# Designing a minibinder for a Pararhizobium polonicum protein

The target is a thioesterase domain-containing protein from Pararhizobium polonicum.

Target sequence: MKVLREEGGEVEISLRSRPELTNRKGDIHGGVLASLIDLAASRATRSLGELKGVSTVTLLTNYIAPAQGDITIRATVLKAGRSTSFVDVRICNADGDLAATGSITLRIIR

Starting binder: MSEEERAIKLMEEAADFIISKLKEDPSLKENLDELFDLLYEKFVKKQKSKRIKDAVVSFINIYKFFVKNSGEGPSPVLIKRIAKETIKEDIIN

Here is the predicted structure of the unmutated complex.
């Protein structure tokens, strides 16, 4: 897993598929995708300034197509208030096709 | 209790155990193989169902991946989702 960008409320992560992350068909487990979305949202929020932490309030995911092989996770903070961050996340396969999306609300712990 | 519910409970207990161990000794992040053997003994070895065993092993491997690559496991709020999807996508169904 490589973090390619992490600044200004923007995160880009590259991840190679591994057997431990996939089902028997080679699809990355939906729970792994949800966890990557949450991780990327947290890092995107933290990239805006110093925080003690974040806590996930809501996490909505859409699984659009199978995620296989190398994927890219991109998170963008849509709005960060004093106590709440709203983050949009997209996961794409290597061919650029959309595999999953996430809409995340995080509580900011200062 | 269904197999899914049993597997979820074991996965939640394993996650709690991992979190506790990492708080006691953060250097364990760098030697995750020691955690795997201990976790297998506590949460997998005594289970009779192969499907439960496989599900819990898969969860532990996912957890180790996140600890190694991000410094901590998946958010606790996601444990149930990971468990359900792992069981349904390949190991149980």
């Amino acid at each position: 897993m490589k973090v390619l960008r992490e600044e200004g409320g923007e995160v880009e992560i590259s991840l190679r598929s591994r057997p431990e992350l996939t089902n028997r068909k080679g699809d990355i487990h939906g729970g792994v995708l949800a966890s990557l979305i949450d991780l990327a949202a947290s890092r995107a929020t933290r990239s805006l300034g110093e925080l003690k932490g974040v806590s996930t309030v809501t996490l909505l995911t859409n699984y659009i197509a199978p995620a296989q092989g190398d994927i890219t996770i991109r998170a963008t903070v849509l709005k960060a208030g004093r106590s709440t961050s709203f983050v949009d996340v997209r996961i794409c396969n290597a061919d650029g096709d959309l595999a999953a999306t996430g809409s995340i609300t995080l509580r900011i712990i200062r | 209790m269904s197999e899914e519910e049993r597997a979820i409970k074991l996965m939640e207990e394993a996650a709690d155990f991992i979190i506790s161990k990492l708080k006691e000794d953060p250097s364990l992040k760098e030697n995750l193989d020691e955690l795997f053997d201990l976790l297998y003994e506590k949460f997998v070895k005594k289970q009779k169902s192969k499907r439960i065993k496989d599900a819990v092993v898969s969860f532990i491997n996912i957890y180790k991946f996140f600890v190694k690559n991000s410094g901590e496991g998946p958010s606790p709020v996601l444990i149930k989702r990971i468990a359900k999807e792992t069981i349904k996508e390949d190991i149980i169904n």

All structures and binding effects described here are computed, not measured.

## Binder position 81 and the end of helix 4

Binder R81, in helix 5, rests against target A34 and hydrogen-bonds to target T61. Does R81E raise, lower or preserve binding?

It lowers predicted binding. The glutamate only grazes target G31 and Y63, and binder E85 loses its hydrogen bond to the G31 backbone. In this pose, the shorter side chain apparently cannot reach T61.

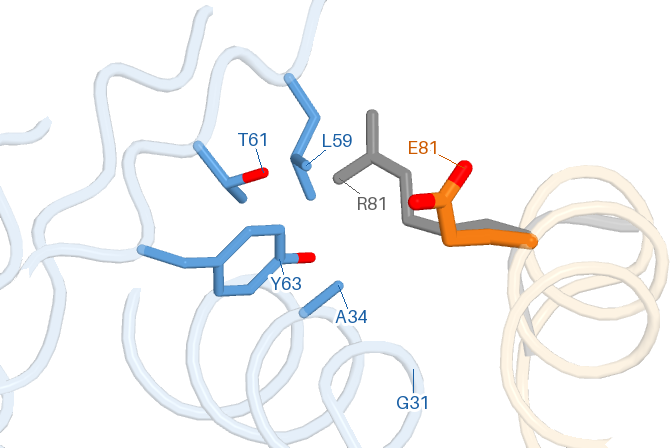
R81E near target G31, A34, L59, T61 and Y63, with the old side chain gray, the new one orange and target residues blue. In every panel, a dashed line is a polar contact in that particular model; some don't hold up in repeat predictions, and the text doesn't count them.

R81S replaces the same arginine beside target A34 and T61. Is this mutant a stronger binder?

No, it is predicted to be weaker. Serine merely brushes target G31 and is probably too short to take over the arginine's contacts.

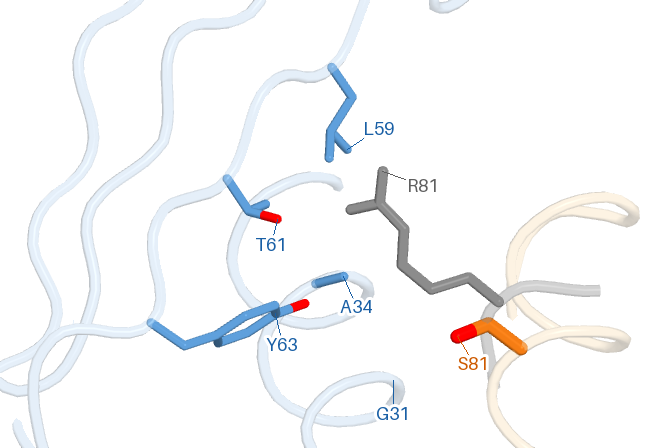
R81S near target G31, A34, L59, T61 and Y63.

Binder S70, in helix 4, touches target L39. Which better describes S70P: stronger than its parent, the starting design, or weaker?

Much weaker, by prediction. Proline touches target M1 as well as L39, but binder E85 loses its bond to target G31. Lacking a backbone NH, proline may distort the helix.

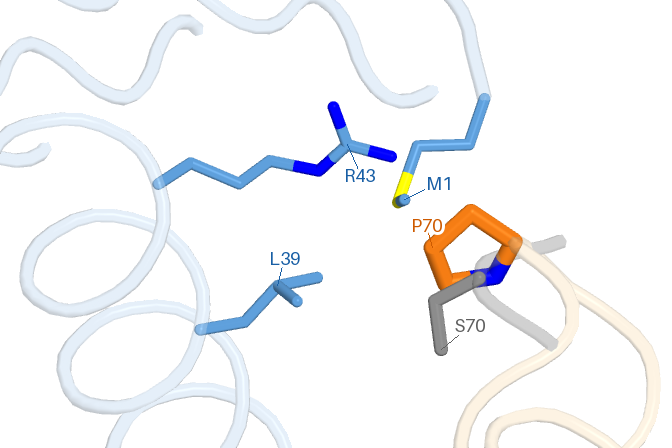
S70P near target M1, L39 and R43.

## Helix 5 and the preceding loop

Binder V77 has no lasting contact, R81 meets target A34 and T61, and binder D90 forms a salt bridge with target R24. Could V77A, R81Y and D90H together cost some grip?

Yes, the modelled grip loosens. Tyrosine keeps the arginine's partners and adds target L59, while alanine grazes target T56, but histidine gives up the salt bridge. The pose shifts, moving binder F66 off target V32 and L36. Either loss could contribute.

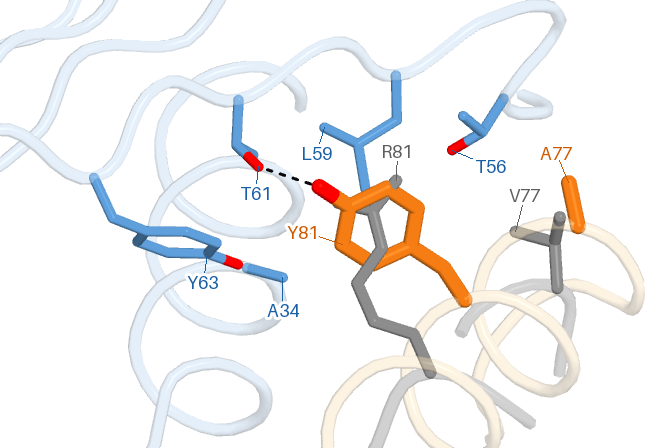
R81Y and V77A near target A34, T56, L59, T61 and Y63.

Binder S75 grazes target D38 and T56, and binder L78 nestles against target A34, S35, D38 and L59. Does combining S75T and L78V with V77Q damage binding?

It doesn't; predicted binding is stable. Valine keeps target S35 and D38, while threonine and glutamine make only glancing contacts. A smaller nonpolar residue seems tolerable at 78 in this combination. The parent stays unchanged.

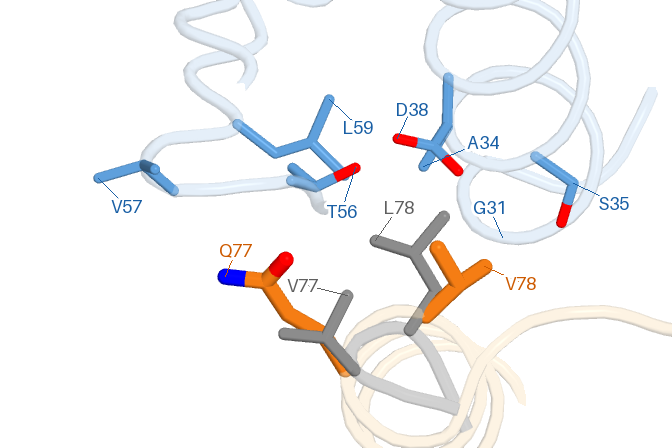
L78V and V77Q near target A34, S35, D38, T56, V57 and L59.

Binder A15, in helix 1, and G73, in the loop, make no lasting target contact, while R81 meets target A34 and T61. Does binding get worse or better with A15V, G73L and R81E?

Far better, the prediction says. The pose shifts, and E81 now touches target L59 and hydrogen-bonds to target T61 and Y63, whose hydroxyls suit a carboxylate. Binder I62 gains target H29 and G31, and binder F65 trades target R18 for V32, although both changes also occur in the mutant containing R81Y.

Since R81E alone fares worse, V15, L73 or both may help position the glutamate without steadily touching the target themselves. This mutant becomes the parent.

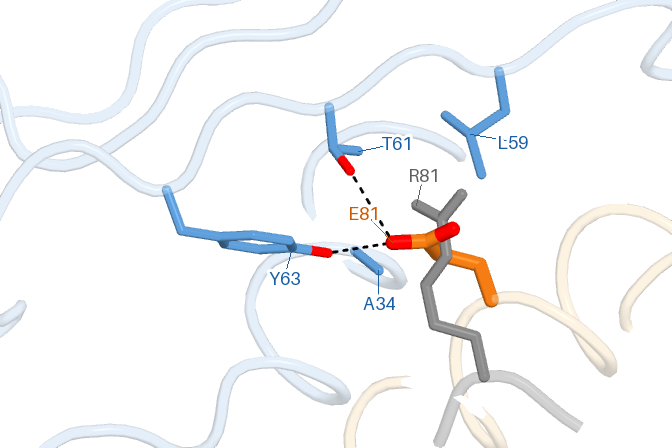
R81E near target A34, L59, T61 and Y63.

## The contact faces of helices 4 and 5

Binder R51 grazes target R24, binder F66 covers target S35, D38 and L39, and binder N69 touches target M1. Do R51A, F66L and N69D together raise, lower or preserve binding?

They lower computed binding. Leucine keeps only target S35, and binder F65 loses target V32 and S35. Aspartate still touches M1, while alanine has no partner. Losing the broad aromatic ring is a plausible cause, though it is not isolated.

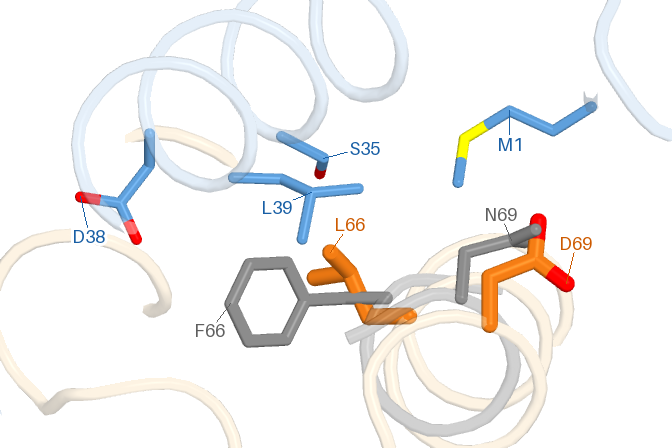
F66L and N69D near target M1, S35, D38 and L39.

Binder L78 lies against target A34, S35 and D38. Binder E81 bonds to target T61 and Y63, and binder E89 to target N23 and the G30 backbone. Is the mutant with L78I, E81A and E89S a stronger binder?

No, it is expected to be far weaker. Isoleucine touches target D38 and L59, alanine skims target A34, and serine bonds to target H29. The loss of both glutamates' hydrogen bonds probably matters, but each replacement's share is unknown.

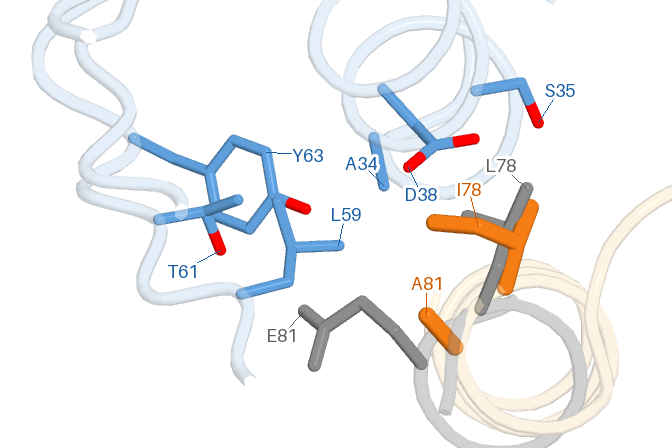
L78I and E81A near target A34, S35, D38, L59, T61 and Y63.

Binder R51 only brushes target R24. Is R51K better described as stronger or weaker than the parent?

Neither; predicted binding is equivalent. Lysine keeps the charge and has no lasting contact, suggesting a peripheral position. The parent keeps R51.

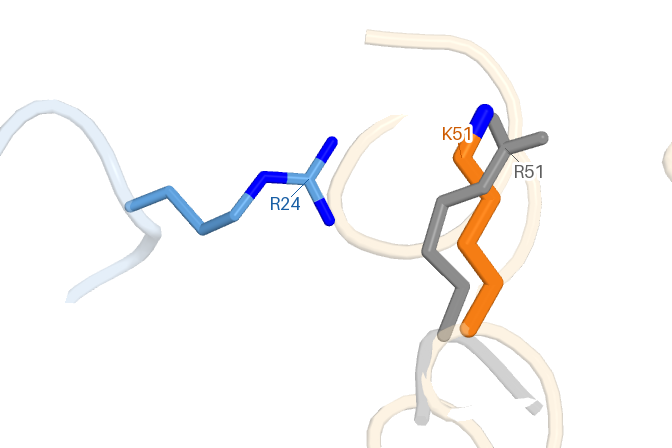
R51K near target R24.

Binder L78 sits against target A34, S35 and D38. Could L78Y cost some grip?

Yes, the modelled grip loosens greatly. Tyrosine gains a hydrogen bond to S35 and still touches D38, but loses A34. The contacts hardly explain so large a drop; the ring may be too bulky for a site that accepts leucine or valine.

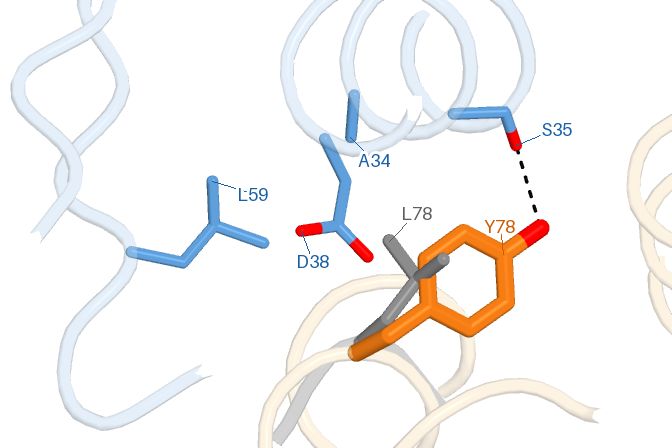
L78Y near target A34, S35, D38 and L59.

Binder T86 leans on target H29. Does T86N damage binding?

It does; predicted binding suffers. Asparagine only skims target G31. Binder I62 loses target H29, and binder F65 loses target V32 and S35, despite gains elsewhere on helix 4. Threonine's compact, branched shape may help seat both helices.

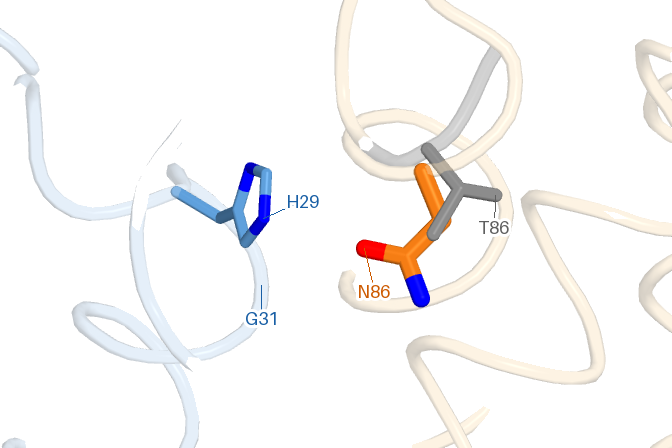
T86N near target H29 and G31.

## Helix 4 and the edge near target R24

Binder I60, in helix 4, has no regular contact with the target. Does binding get worse or better with I60L?

Better, according to the prediction. Leucine also stays off the target, but binder D54 gains a salt bridge to target R24 as binder N93 loses its backbone bond there. Binder E81 adds target A34. The benefit is presumably indirect, perhaps through adjusted helix packing. I60L joins the parent.

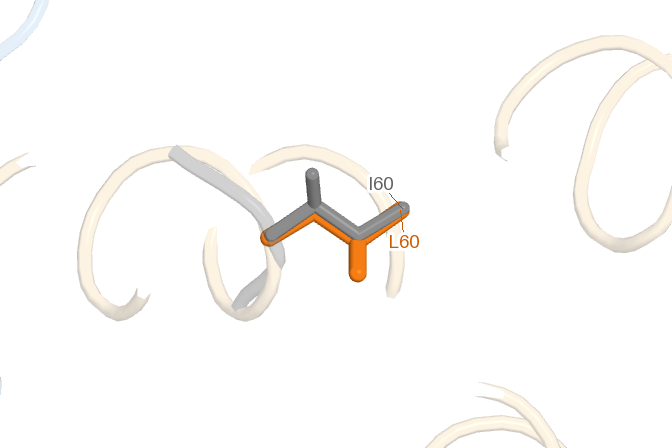
I60L, with no target residue close enough to draw.

Binder F65 lies among target L15, L21, V32, S35 and L36. Binder N69 touches target M1, and binder D90 shares a backbone hydrogen bond with target R24. Do F65P, N69D and D90H raise, lower or preserve binding?

They lower predicted binding sharply. None of the new residues holds a contact, and binder D54 loses its salt bridge. Proline likely empties a hydrophobic patch and disrupts helix 4, though the other replacements may contribute.

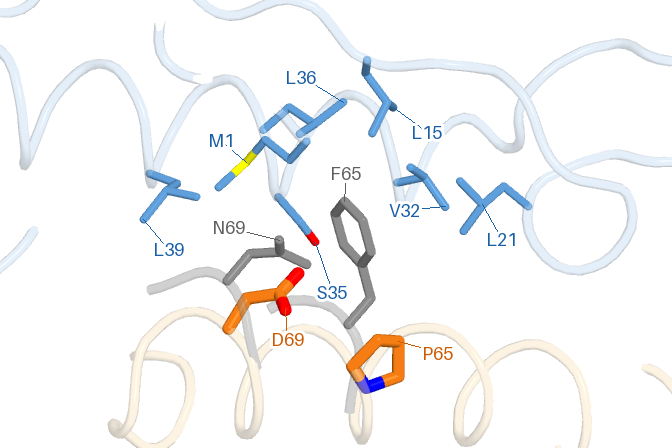
F65P and N69D near target M1, L15, L21, V32, S35 and L36.

Binder I62 meets target H29, G31 and V32; binder F66 covers target S35, D38 and L39; and binder E89 bonds to target N23. Is the mutant with I62L, F66E and E89L a stronger binder?

No, it is predicted to be far weaker. It cannot be placed reliably on the target, so its contacts are unknown. Putting a carboxylate near target D38 and removing the polar partner of N23 are both plausible causes.

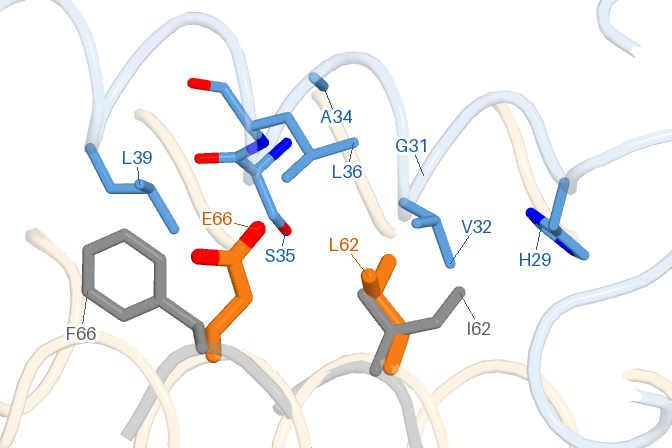
F66E and I62L laid onto the parent's pose, near target H29, G31, V32, S35 and L39.

Binder D54 forms a salt bridge with target R24. Which describes D54S: stronger than the parent, or weaker?

Neither; computed binding is about equal. Serine loses the bridge, which suggests that this pairing adds little and does not by itself explain the benefit of I60L. The parent keeps D54.

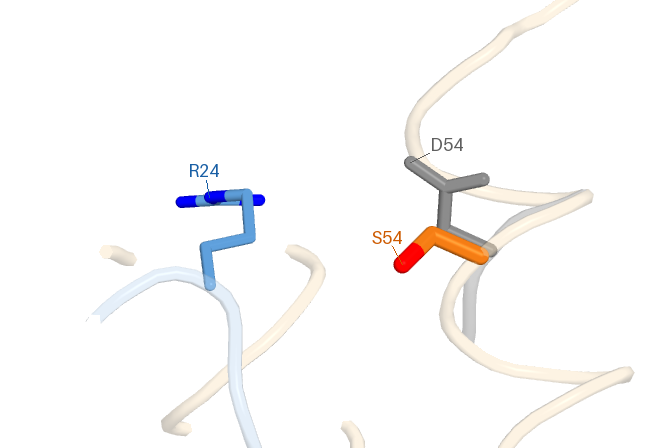
D54S near target R24.

Binder D90 has a backbone hydrogen bond with target R24. Could D90E cost some grip?

No, the expected grip stays as before. The longer side chain forms a salt bridge with R24 while binder D54 loses its own, and binder V77 gains target L59. The acids may simply trade roles. This replacement is not carried forward.

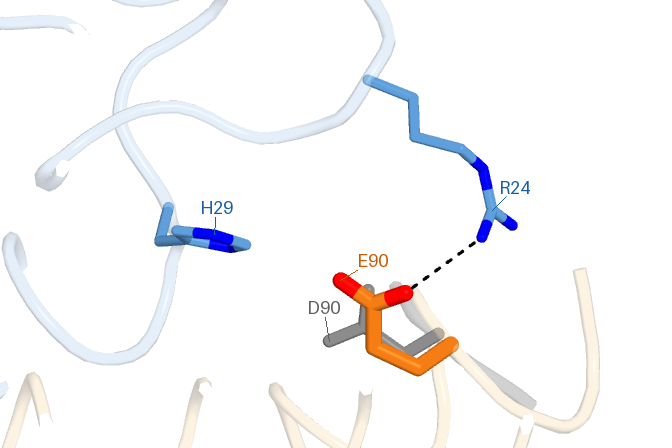
D90E near target R24 and H29.

## The whole interface

The best design carries A15V, I60L, G73L and R81E, and is predicted to bind far better than the start, with a confidently modelled interface.

Final binder: MSEEERAIKLMEEAVDFIISKLKEDPSLKENLDELFDLLYEKFVKKQKSKRIKDAVVSFLNIYKFFVKNSGELPSPVLIKEIAKETIKEDIIN

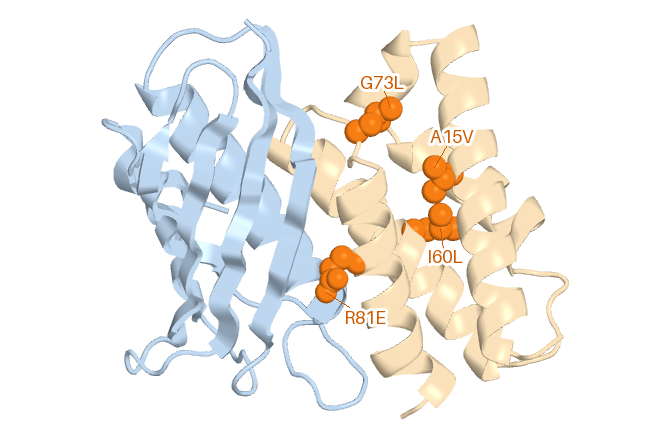
The final complex, with the target pale blue, the binder pale orange and side chains that differ from the start as orange spheres.

The predictions favor a hydrophobic face on binder helix 4: I62 against target H29, G31 and V32, a phenylalanine at 65 among target L15, L21, V32 and L36, and another at 66 over target S35, D38 and L39.

On helix 5, they favor a modest aliphatic residue at 78, threonine at 86 and a row of glutamates. Binder E81 bonds to target T61 and Y63, binder E85 lies over target G30 and G31, and binder E89 bonds to target N23. Residues off the interface matter too: leucine is preferred at 60, and the gain with E81 appears only alongside V15 and L73. Binder positions 51, 54 and 90, near target R24, tolerate some variation.

The predictions disfavor proline in helix 4, tyrosine at 78 and very short side chains at 81. Judging from combined replacements, they also disfavor giving up either phenylalanine or the glutamate at 89.